Designing a minibinder against a DUF4398 domain-containing protein

The binder covers a mostly helical surface of a DUF4398 domain-containing protein from Verrucomicrobiaceae, where aromatic and aliphatic side chains lie among polar and acidic ones.

Target sequence: MKQILIIACTFLFVACGPDRARLRTELQSIEAEMVQLRIAAEQQRAQMDQAEFNVFIGSFAAGYGATSGDYELAKDGVGTAVDSSRQYDVSKYSHEQLKQRYDTLATRRTEIVTQLN

Starting minibinder, 68 residues: SEKAQKLFKRIVEKAIKEEVGGDDEEEVEKALEKLVKKMIRYLKSFGKSKNSSIEKLMYKLFEKLFGS

A model of the two together, with the target as the first chain:
Amino acid sequence: MKQILIIACTFLFVACGPDRARLRTELQSIEAEMVQLRIAAEQQRAQMDQAEFNVFIGSFAAGYGATSGDYELAKDGVGTAVDSSRQYDVSKYSHEQLKQRYDTLATRRTEIVTQLN
Amino acid sequence: SEKAQKLFKRIVEKAIKEEVGGDDEEEVEKALEKLVKKMIRYLKSFGKSKNSSIEKLMYKLFEKLFGS
Repeated sequence: MKQILIIACTFLFVACGPDRARLRTELQSIEAEMVQLRIAAEQQRAQMDQAEFNVFIGSFAAGYGATSGDYELAKDGVGTAVDSSRQYDVSKYSHEQLKQRYDTLATRRTEIVTQLN
Repeated sequence: SEKAQKLFKRIVEKAIKEEVGGDDEEEVEKALEKLVKKMIRYLKSFGKSKNSSIEKLMYKLFEKLFGS
């Protein structure tokens, strides 16, 4: 009777202790990753803004060059708009991936915080 | 980027060179006003789904040139 109770209490303490330490370690890792993801997402958003400006300028140069007979300007404008459109799409996809991971970690963070309380 | 900045400079230089009749500062200002109006008109056709820093930049430029 006493030995079974001691063993049960030991298992309860061991299960609670290691689990809380593991959860706190995971929480710290998650919070560190969330900071890095937010920084990376802000960088991707800035690249999207730059690409949008480049698409606008390139597209305007294409039309302005073509209507004024400046075909070198028009060609360079088209090239810039196409390249910048591809850069926009790459940066947008990257931003969406970073956001999805951030939201997944935020959910996991909330679950861990709840379990620790 | 470098490419877009170079293109913008070429557009501005071309608009100034094609001004009506001279090197007058008033005619340069008119040429730039006309260019900015064309760019704003094009921006409106560009679509509202991209109402980002480009739109704000163009409206700020317009306000600097023609209003407060």

Computed predictions, rather than measurements, supply every structure and outcome in this document.

At the start, the binder's first helix lies along target residues including Ile57, Ala61 and Tyr64. Its second helix covers target Phe56 and Phe60, and its third reaches target Glu52, Phe53 and Phe56. Each candidate makes one substitution in the running best, which is initially the starting binder.

1. Problem: Can you check whether Phe8Glu gives the target a stronger partner than the running best? Solution: No, a far weaker one is predicted. Binder Phe8, in the first helix, rests against target Ile57, and with glutamate the binder has no reliable placement. Trading a large nonpolar ring for a charge probably removes packing that holds this helix in place. Phe8 stays.

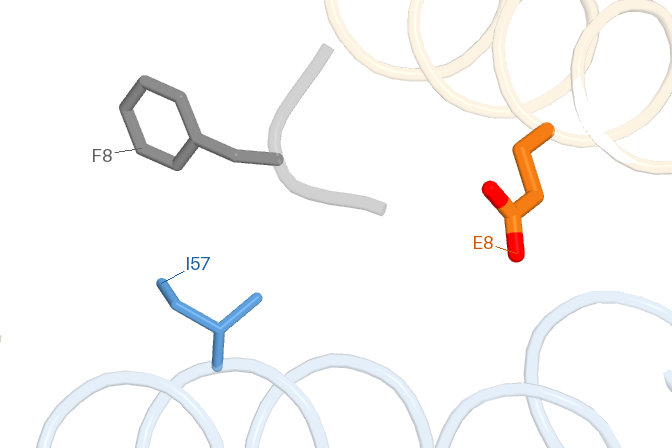
Phe8Glu is overlaid on the earlier pose beside target Ile57, with the old side chain gray, the new one orange and the target residue blue. These views use one predicted model apiece and draw its polar contacts as dashes; the discussion ignores those that don't recur across predictions.

2. Problem: If Phe46His were made, would you call the result a stronger or weaker binder? Solution: Neither; predicted binding is comparable. Binder Phe46, in the second helix, touches target Val55 and Phe56, whereas the more polar histidine makes no lasting contact. That packing appears dispensable here, but the substitution is not kept.

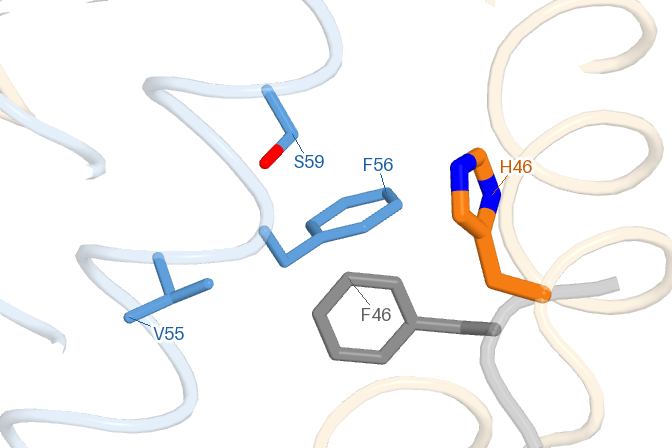
Phe46His is shown with target Val55, Phe56 and Ser59.

3. Problem: Is it true that Leu7Ile would leave binding unaffected? Solution: No, binding is predicted to drop. Binder Leu7, in the first helix, fits against target Ala61, Asp76 and Thr80, and with isoleucine the pose becomes uncertain. The two side chains are the same size, so branching nearer the backbone may suit the site or the helix less well. Leu7 stays.

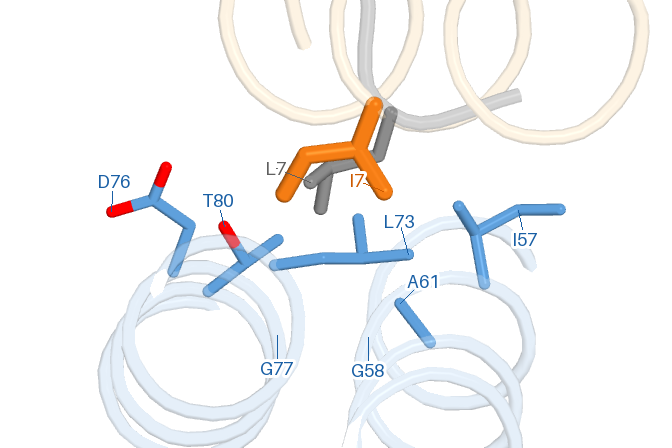
Leu7Ile is shown among target residues including Ala61, Asp76 and Thr80.

4. Problem: How does Tyr42Phe stack up against the running best? Solution: Roughly level in predicted binding. From the binder's second helix, either ring lies against target Phe56, Ser59 and Phe60, suggesting that the hydroxyl adds little. Binder Met58 and Leu61 gain contact with target Phe53 without a clear benefit, and Tyr42 remains.

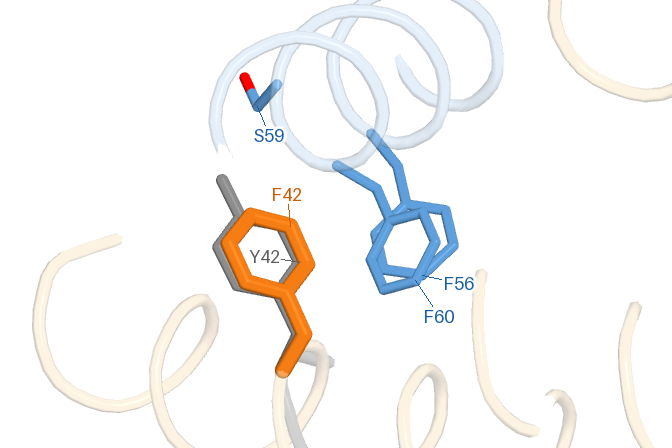
Tyr42Phe is shown with target Phe56, Ser59 and Phe60.

5. Problem: Could Lys48Ser give the binder a tighter hold? Solution: Yes, a tighter hold is predicted. Lys48, in a binder loop, has no stable partner on the target, while the short serine hydrogen-bonds to target Glu52. Binder Lys50 gains a salt bridge to target Asp49 and binder Leu61 meets target Phe53, though binder Ile54 leaves target Glu52. The loop seems to settle better against this acidic patch, and Ser48 is carried forward.

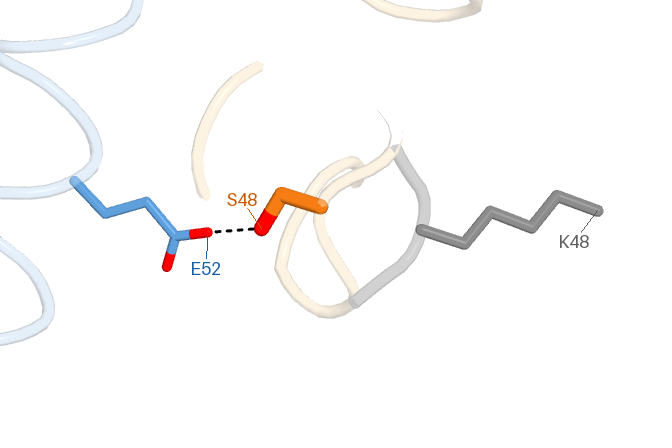
Lys48Ser is shown beside target Glu52, with the old binder overlaid on the new pose.

6. Problem: Were the binder to carry Lys50Asn, how would it fare? Solution: Far worse than the running best, by prediction. In the binder loop, Lys50 pairs with target Asp49 and touches target Glu52, despite the like charge of target Arg45 nearby. Asparagine finds no steady partner, and binder Phe46, Ser48 and Ile54 lose their respective contacts with target Val55, Glu52 and Phe53. The loop may need an anchor here, and Lys50 stays.

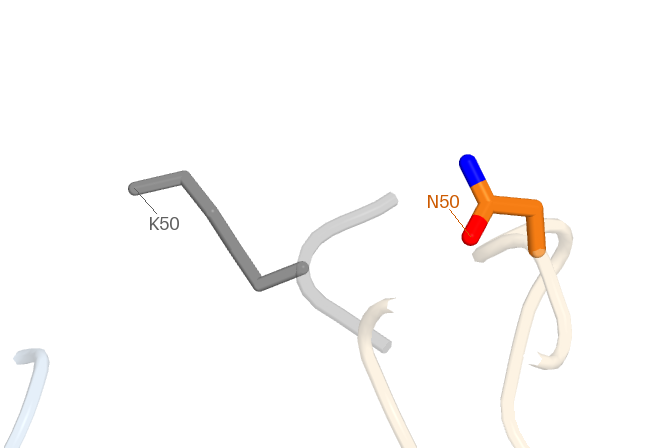
Lys50Asn is shown with the old binder overlaid on the new pose and no target residue near enough to draw.

7. Problem: Would you check whether Met39Ser gives the target a stronger partner? Solution: No, a much weaker one is expected. Binder Met39, in the second helix, lies against target Phe56 and Phe60, and the serine candidate has no dependable pose. A small polar side chain probably leaves a gap beside those rings. Met39 is retained.

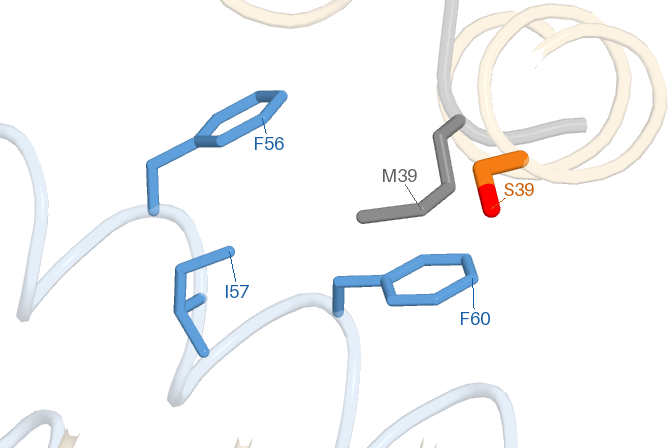
Met39Ser is shown with target Phe56, Ile57 and Phe60.

8. Problem: With Met39Tyr instead, would you call the binder stronger or weaker? Solution: Far weaker, as modelled. Again no trustworthy pose replaces methionine's packing on target Phe56 and Phe60. Since both a small side chain and a bulky ring fare badly, the site seems to favor methionine's flexible, nonpolar shape, and Met39 stays.

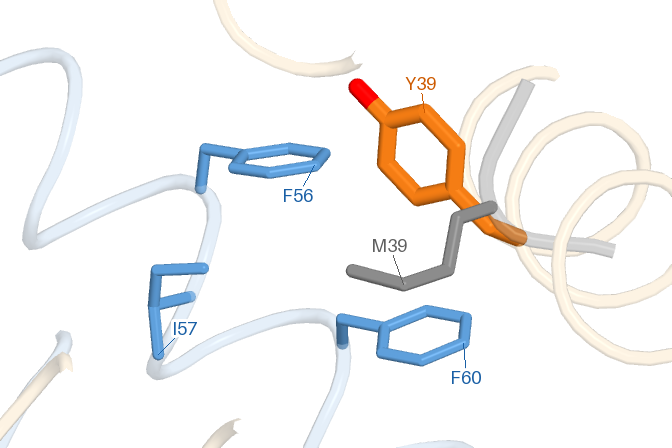
Met39Tyr is shown with target Phe56, Ile57 and Phe60.

9. Problem: Is it true that Leu35Asp would make no difference to binding? Solution: No, predicted binding falls sharply. Binder Leu35, in the second helix, covers target Phe60, and with aspartate the binder cannot be placed with confidence. A short, charged side chain is probably costly to bury against that ring, and it is also a poorer helix former. Leu35 stays.

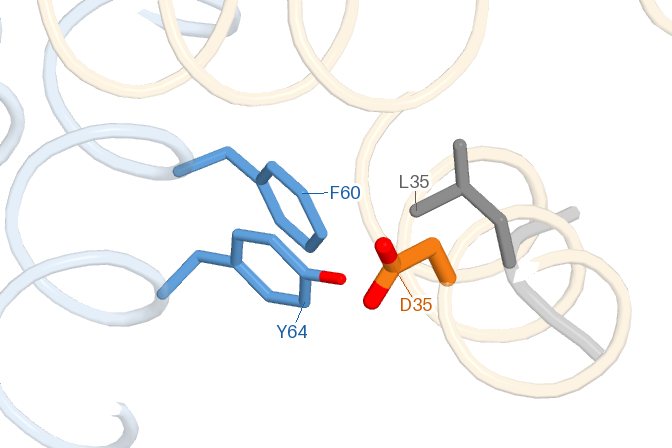
Leu35Asp is overlaid on the earlier pose beside target Phe60 and Tyr64.

10. Problem: How does Ile11His compare with the running best? Solution: Far behind it in predicted binding. Binder Ile11, in the first helix, nestles among target Phe60, Ala61 and Tyr64, while histidine leaves the binding geometry unresolved. A flat, polar ring likely fits this hydrophobic spot poorly, and Ile11 is kept.

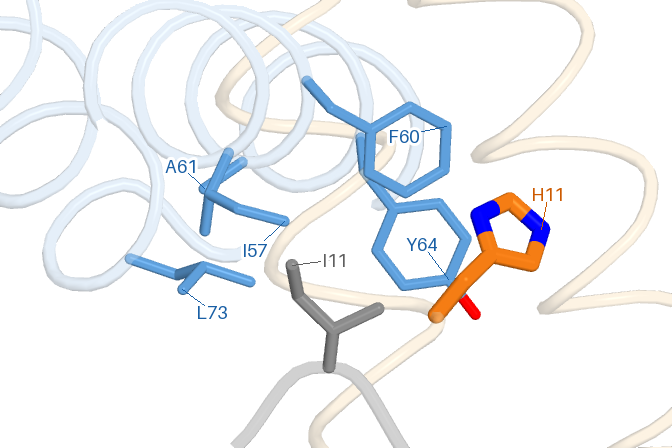
Ile11His is overlaid on the earlier pose among target residues including Phe60, Ala61 and Tyr64.

11. Problem: Could Leu57Lys tighten the binder's hold? Solution: Yes, the modelled hold is tighter. Binder Leu57, in the third helix, leans on target Phe53. Lysine keeps that contact and adds a hydrogen bond to the backbone of target Asp49, so its nonpolar stem and charged tip may both be useful. The backbone of binder Ser1 also bonds to target Asn54, and binder Ile54 regains target Glu52. Lys57 joins Ser48 in the running best.

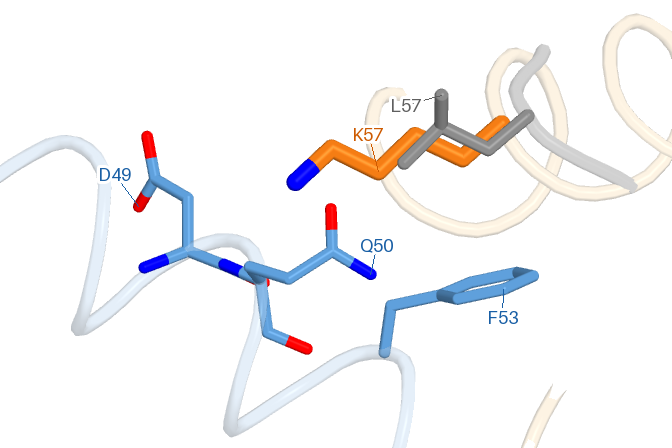
Leu57Lys is shown with target Asp49, Gln50 and Phe53.

12. Problem: Were this new running best to carry Lys50Asn, how would it fare? Solution: About on par, by prediction. The loop loses its salt bridge to target Asp49, but this time asparagine hydrogen-bonds to target Asp49 and Glu52. Only binder Lys57 distinguishes this from candidate 6, so it plausibly steadies the region enough for asparagine to serve as an anchor. Lys50 remains.

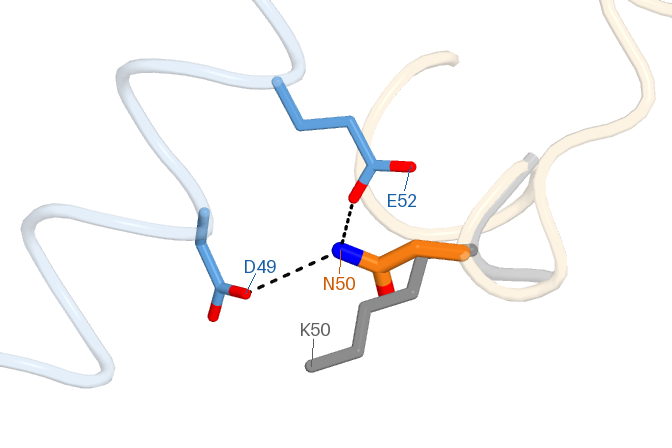
Lys50Asn is shown with target Asp49 and Glu52.

13. Problem: Can you tell whether Ile54Met gives the target a stronger partner? Solution: No, an equivalent one is predicted. In the binder's third helix, both side chains reach target Glu52, Phe53 and Phe56, suggesting some tolerance for nonpolar shape. Binder Met58 gains contact with target Phe53, while binder Ser1 loses its bond to target Asn54. Ile54 stays.

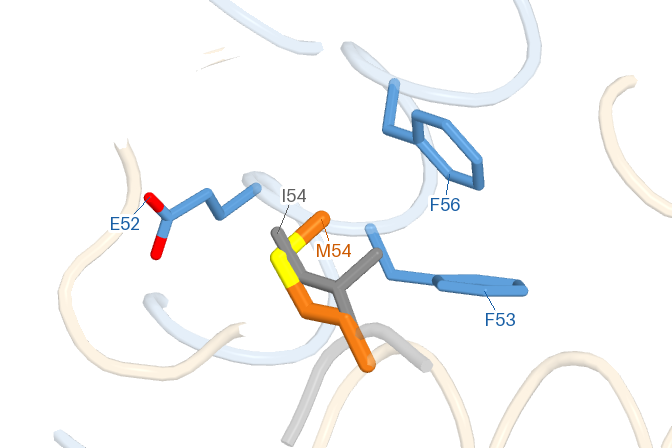
Ile54Met is shown with target Glu52, Phe53 and Phe56.

14. Problem: If Leu43Phe were made, would the binder be stronger or weaker? Solution: Much weaker, according to the prediction. This second-helix position still touches target Phe56, but binder Ser1, Tyr42 and Ser48 lose their respective hydrogen bonds to target Asn54, Ser59 and Glu52. Such scattered losses suggest that the larger ring shifts how the binder sits. Leu43 stays.

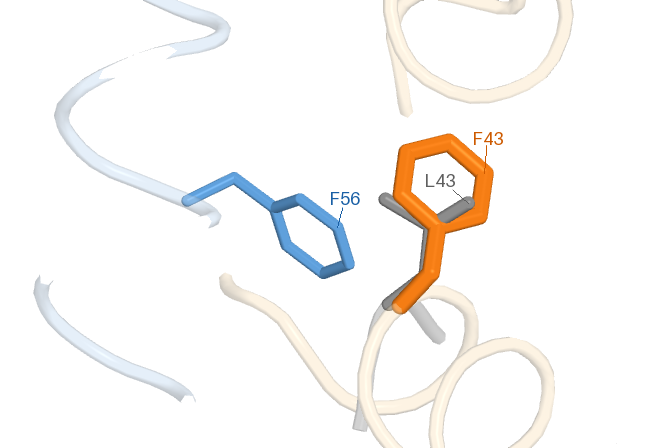
Leu43Phe is shown with target Phe56.

15. Problem: Is it true that Glu2Lys would leave binding unaffected? Solution: Yes, predicted binding is essentially unaffected. At the start of the binder's first helix, neither side chain engages the target consistently, which probably explains why reversing the charge matters little. Binder Ser1 loses its backbone bond to target Asn54 at no evident cost. Glu2 remains.

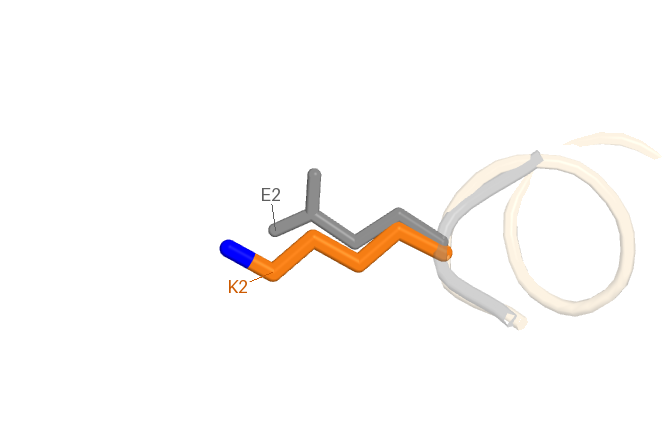
Glu2Lys is shown with no target residue near enough to draw.

16. Problem: How does Ala4Ile stack up against the running best? Solution: Ahead of it in predicted binding. Binder Ala4, in the first helix, touches target Asn54 and Ile57, while isoleucine touches only Asn54. Binder Leu7 trades target Asp76 for target Ile57, binder Ile11 leaves target Leu73, and binder Ser1 loses its bond to target Asn54. Extra nonpolar bulk may seat the helix better, but the contacts do not clearly explain the gain. Ile4 is carried forward.

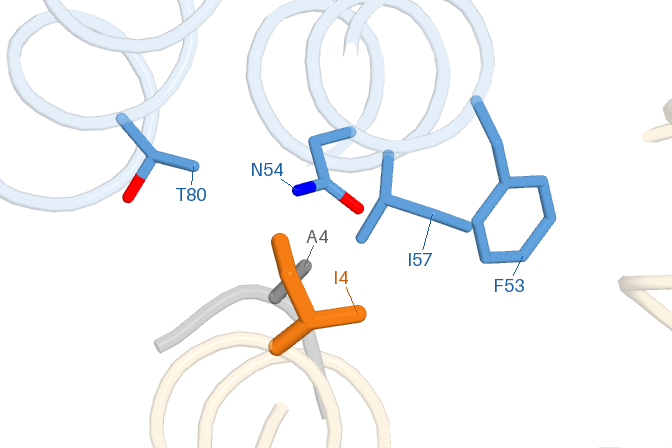
Ala4Ile is shown with target Phe53, Asn54, Ile57 and Thr80.

17. Problem: Could Ile11Tyr give the binder a tighter hold? Solution: No, a far looser hold is expected. Tyrosine still meets target Phe60, Ala61 and Tyr64, but binder Leu35 and Lys38 come away from Phe60, and binder Leu7 moves from target Ile57 back to target Asp76. New contacts, such as binder Ala15 on target Tyr64, do not compensate. As with histidine, a ring seems a poor fit here, and Ile11 stays.

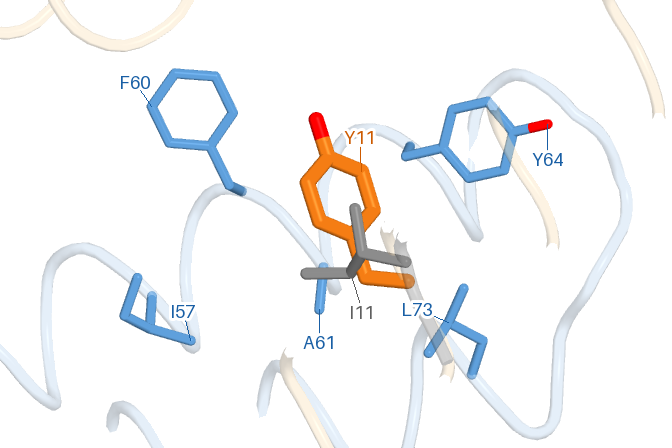
Ile11Tyr is shown among target residues including Phe60, Ala61 and Tyr64.

18. Problem: Were the binder to carry Tyr42Phe now, how would it fare? Solution: It is predicted to be on par with the running best. Binder Tyr42 now has a hydrogen bond to target Ser59, which phenylalanine gives up while still lying against target Phe56, Ser59 and Phe60. Even a bonded hydroxyl thus seems optional, perhaps because water can replace it. Tyr42 remains.

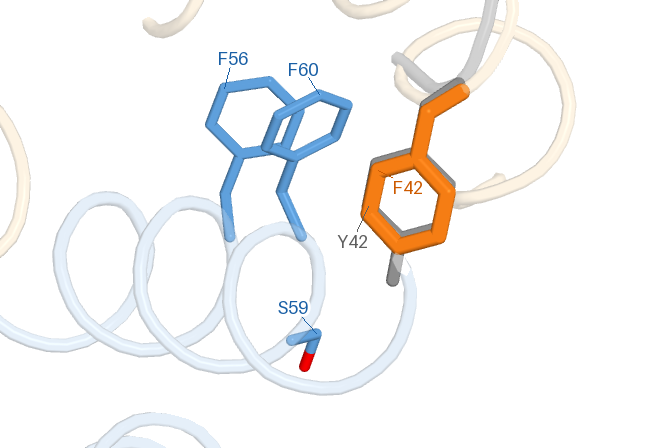
Tyr42Phe is shown beside target Phe56, Ser59 and Phe60.

19. Problem: Could you check whether Leu43Tyr gives the target a stronger partner? Solution: No, a weaker one is predicted. Tyrosine preserves the contact with target Phe56, but binder Tyr42 loses its bond to target Ser59. Binder Lys14 gains a hydrogen bond to target Ser68, and binder Met58 reaches target Phe53. Since candidate 18 tolerates losing the Ser59 bond, crowding by a ring is the likelier cause, as with Leu43Phe. Leu43 stays.

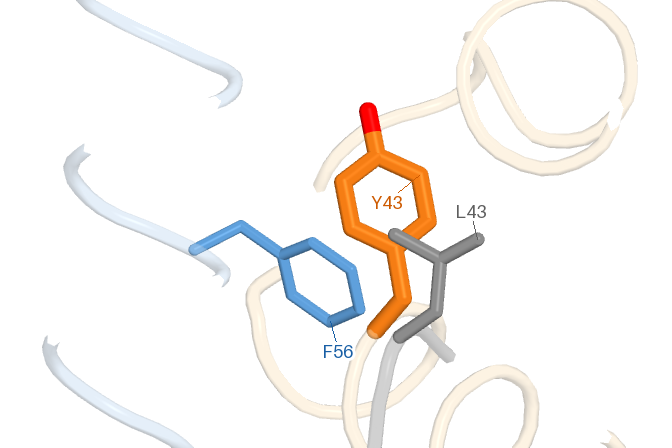
Leu43Tyr is shown with target Phe56.

The overall best is candidate 16, which combines Ala4Ile, Lys48Ser and Leu57Lys. It is predicted to bind far better than the starting design, and its interface is modelled with confidence.

Final sequence: SEKIQKLFKRIVEKAIKEEVGGDDEEEVEKALEKLVKKMIRYLKSFGSSKNSSIEKKMYKLFEKLFGS

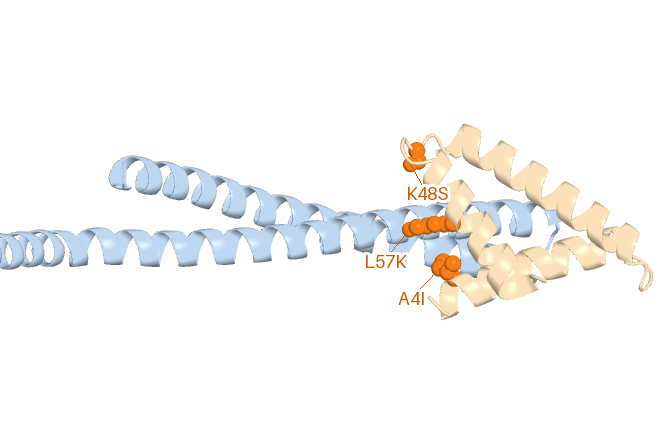
The final complex is shown with the target pale blue, the binder pale orange and the side chains changed by Ala4Ile, Lys48Ser and Leu57Lys as orange spheres.

The predictions favor a binder that covers target Phe56, Ile57, Phe60, Ala61 and Tyr64 with closely fitted nonpolar side chains. Binder Leu7, Phe8, Ile11, Leu35, Met39 and Leu43 appear to carry this core, with an aromatic ring at position 8, flexible methionine at 39 and branched aliphatic side chains at the others. Nearby, isoleucine is favored over alanine at binder position 4.

Beside the core, the predictions favor hydrogen-bond donors facing target Asp49 and Glu52. These are a short serine at binder position 48, a lysine at 57 that also rests on target Phe53, and a lysine at 50, where asparagine is tolerated once Lys57 is present. The Lys57 hydrogen bond is absent from the final model, so its importance is uncertain. Binder Lys3, Arg10 and Lys14 form salt bridges with target Asp83, Asp76 and Asp70 respectively, though no candidate tests them.

Predicted binding leaves room for lysine at binder position 2, phenylalanine at 42, histidine at 46 and methionine at 54. The predictions favor avoiding acidic side chains at 8 and 35, branching near the backbone at 7, a small polar residue at 39, and rings at 11, 39 and 43, even though those positions face the target's own aromatic residues.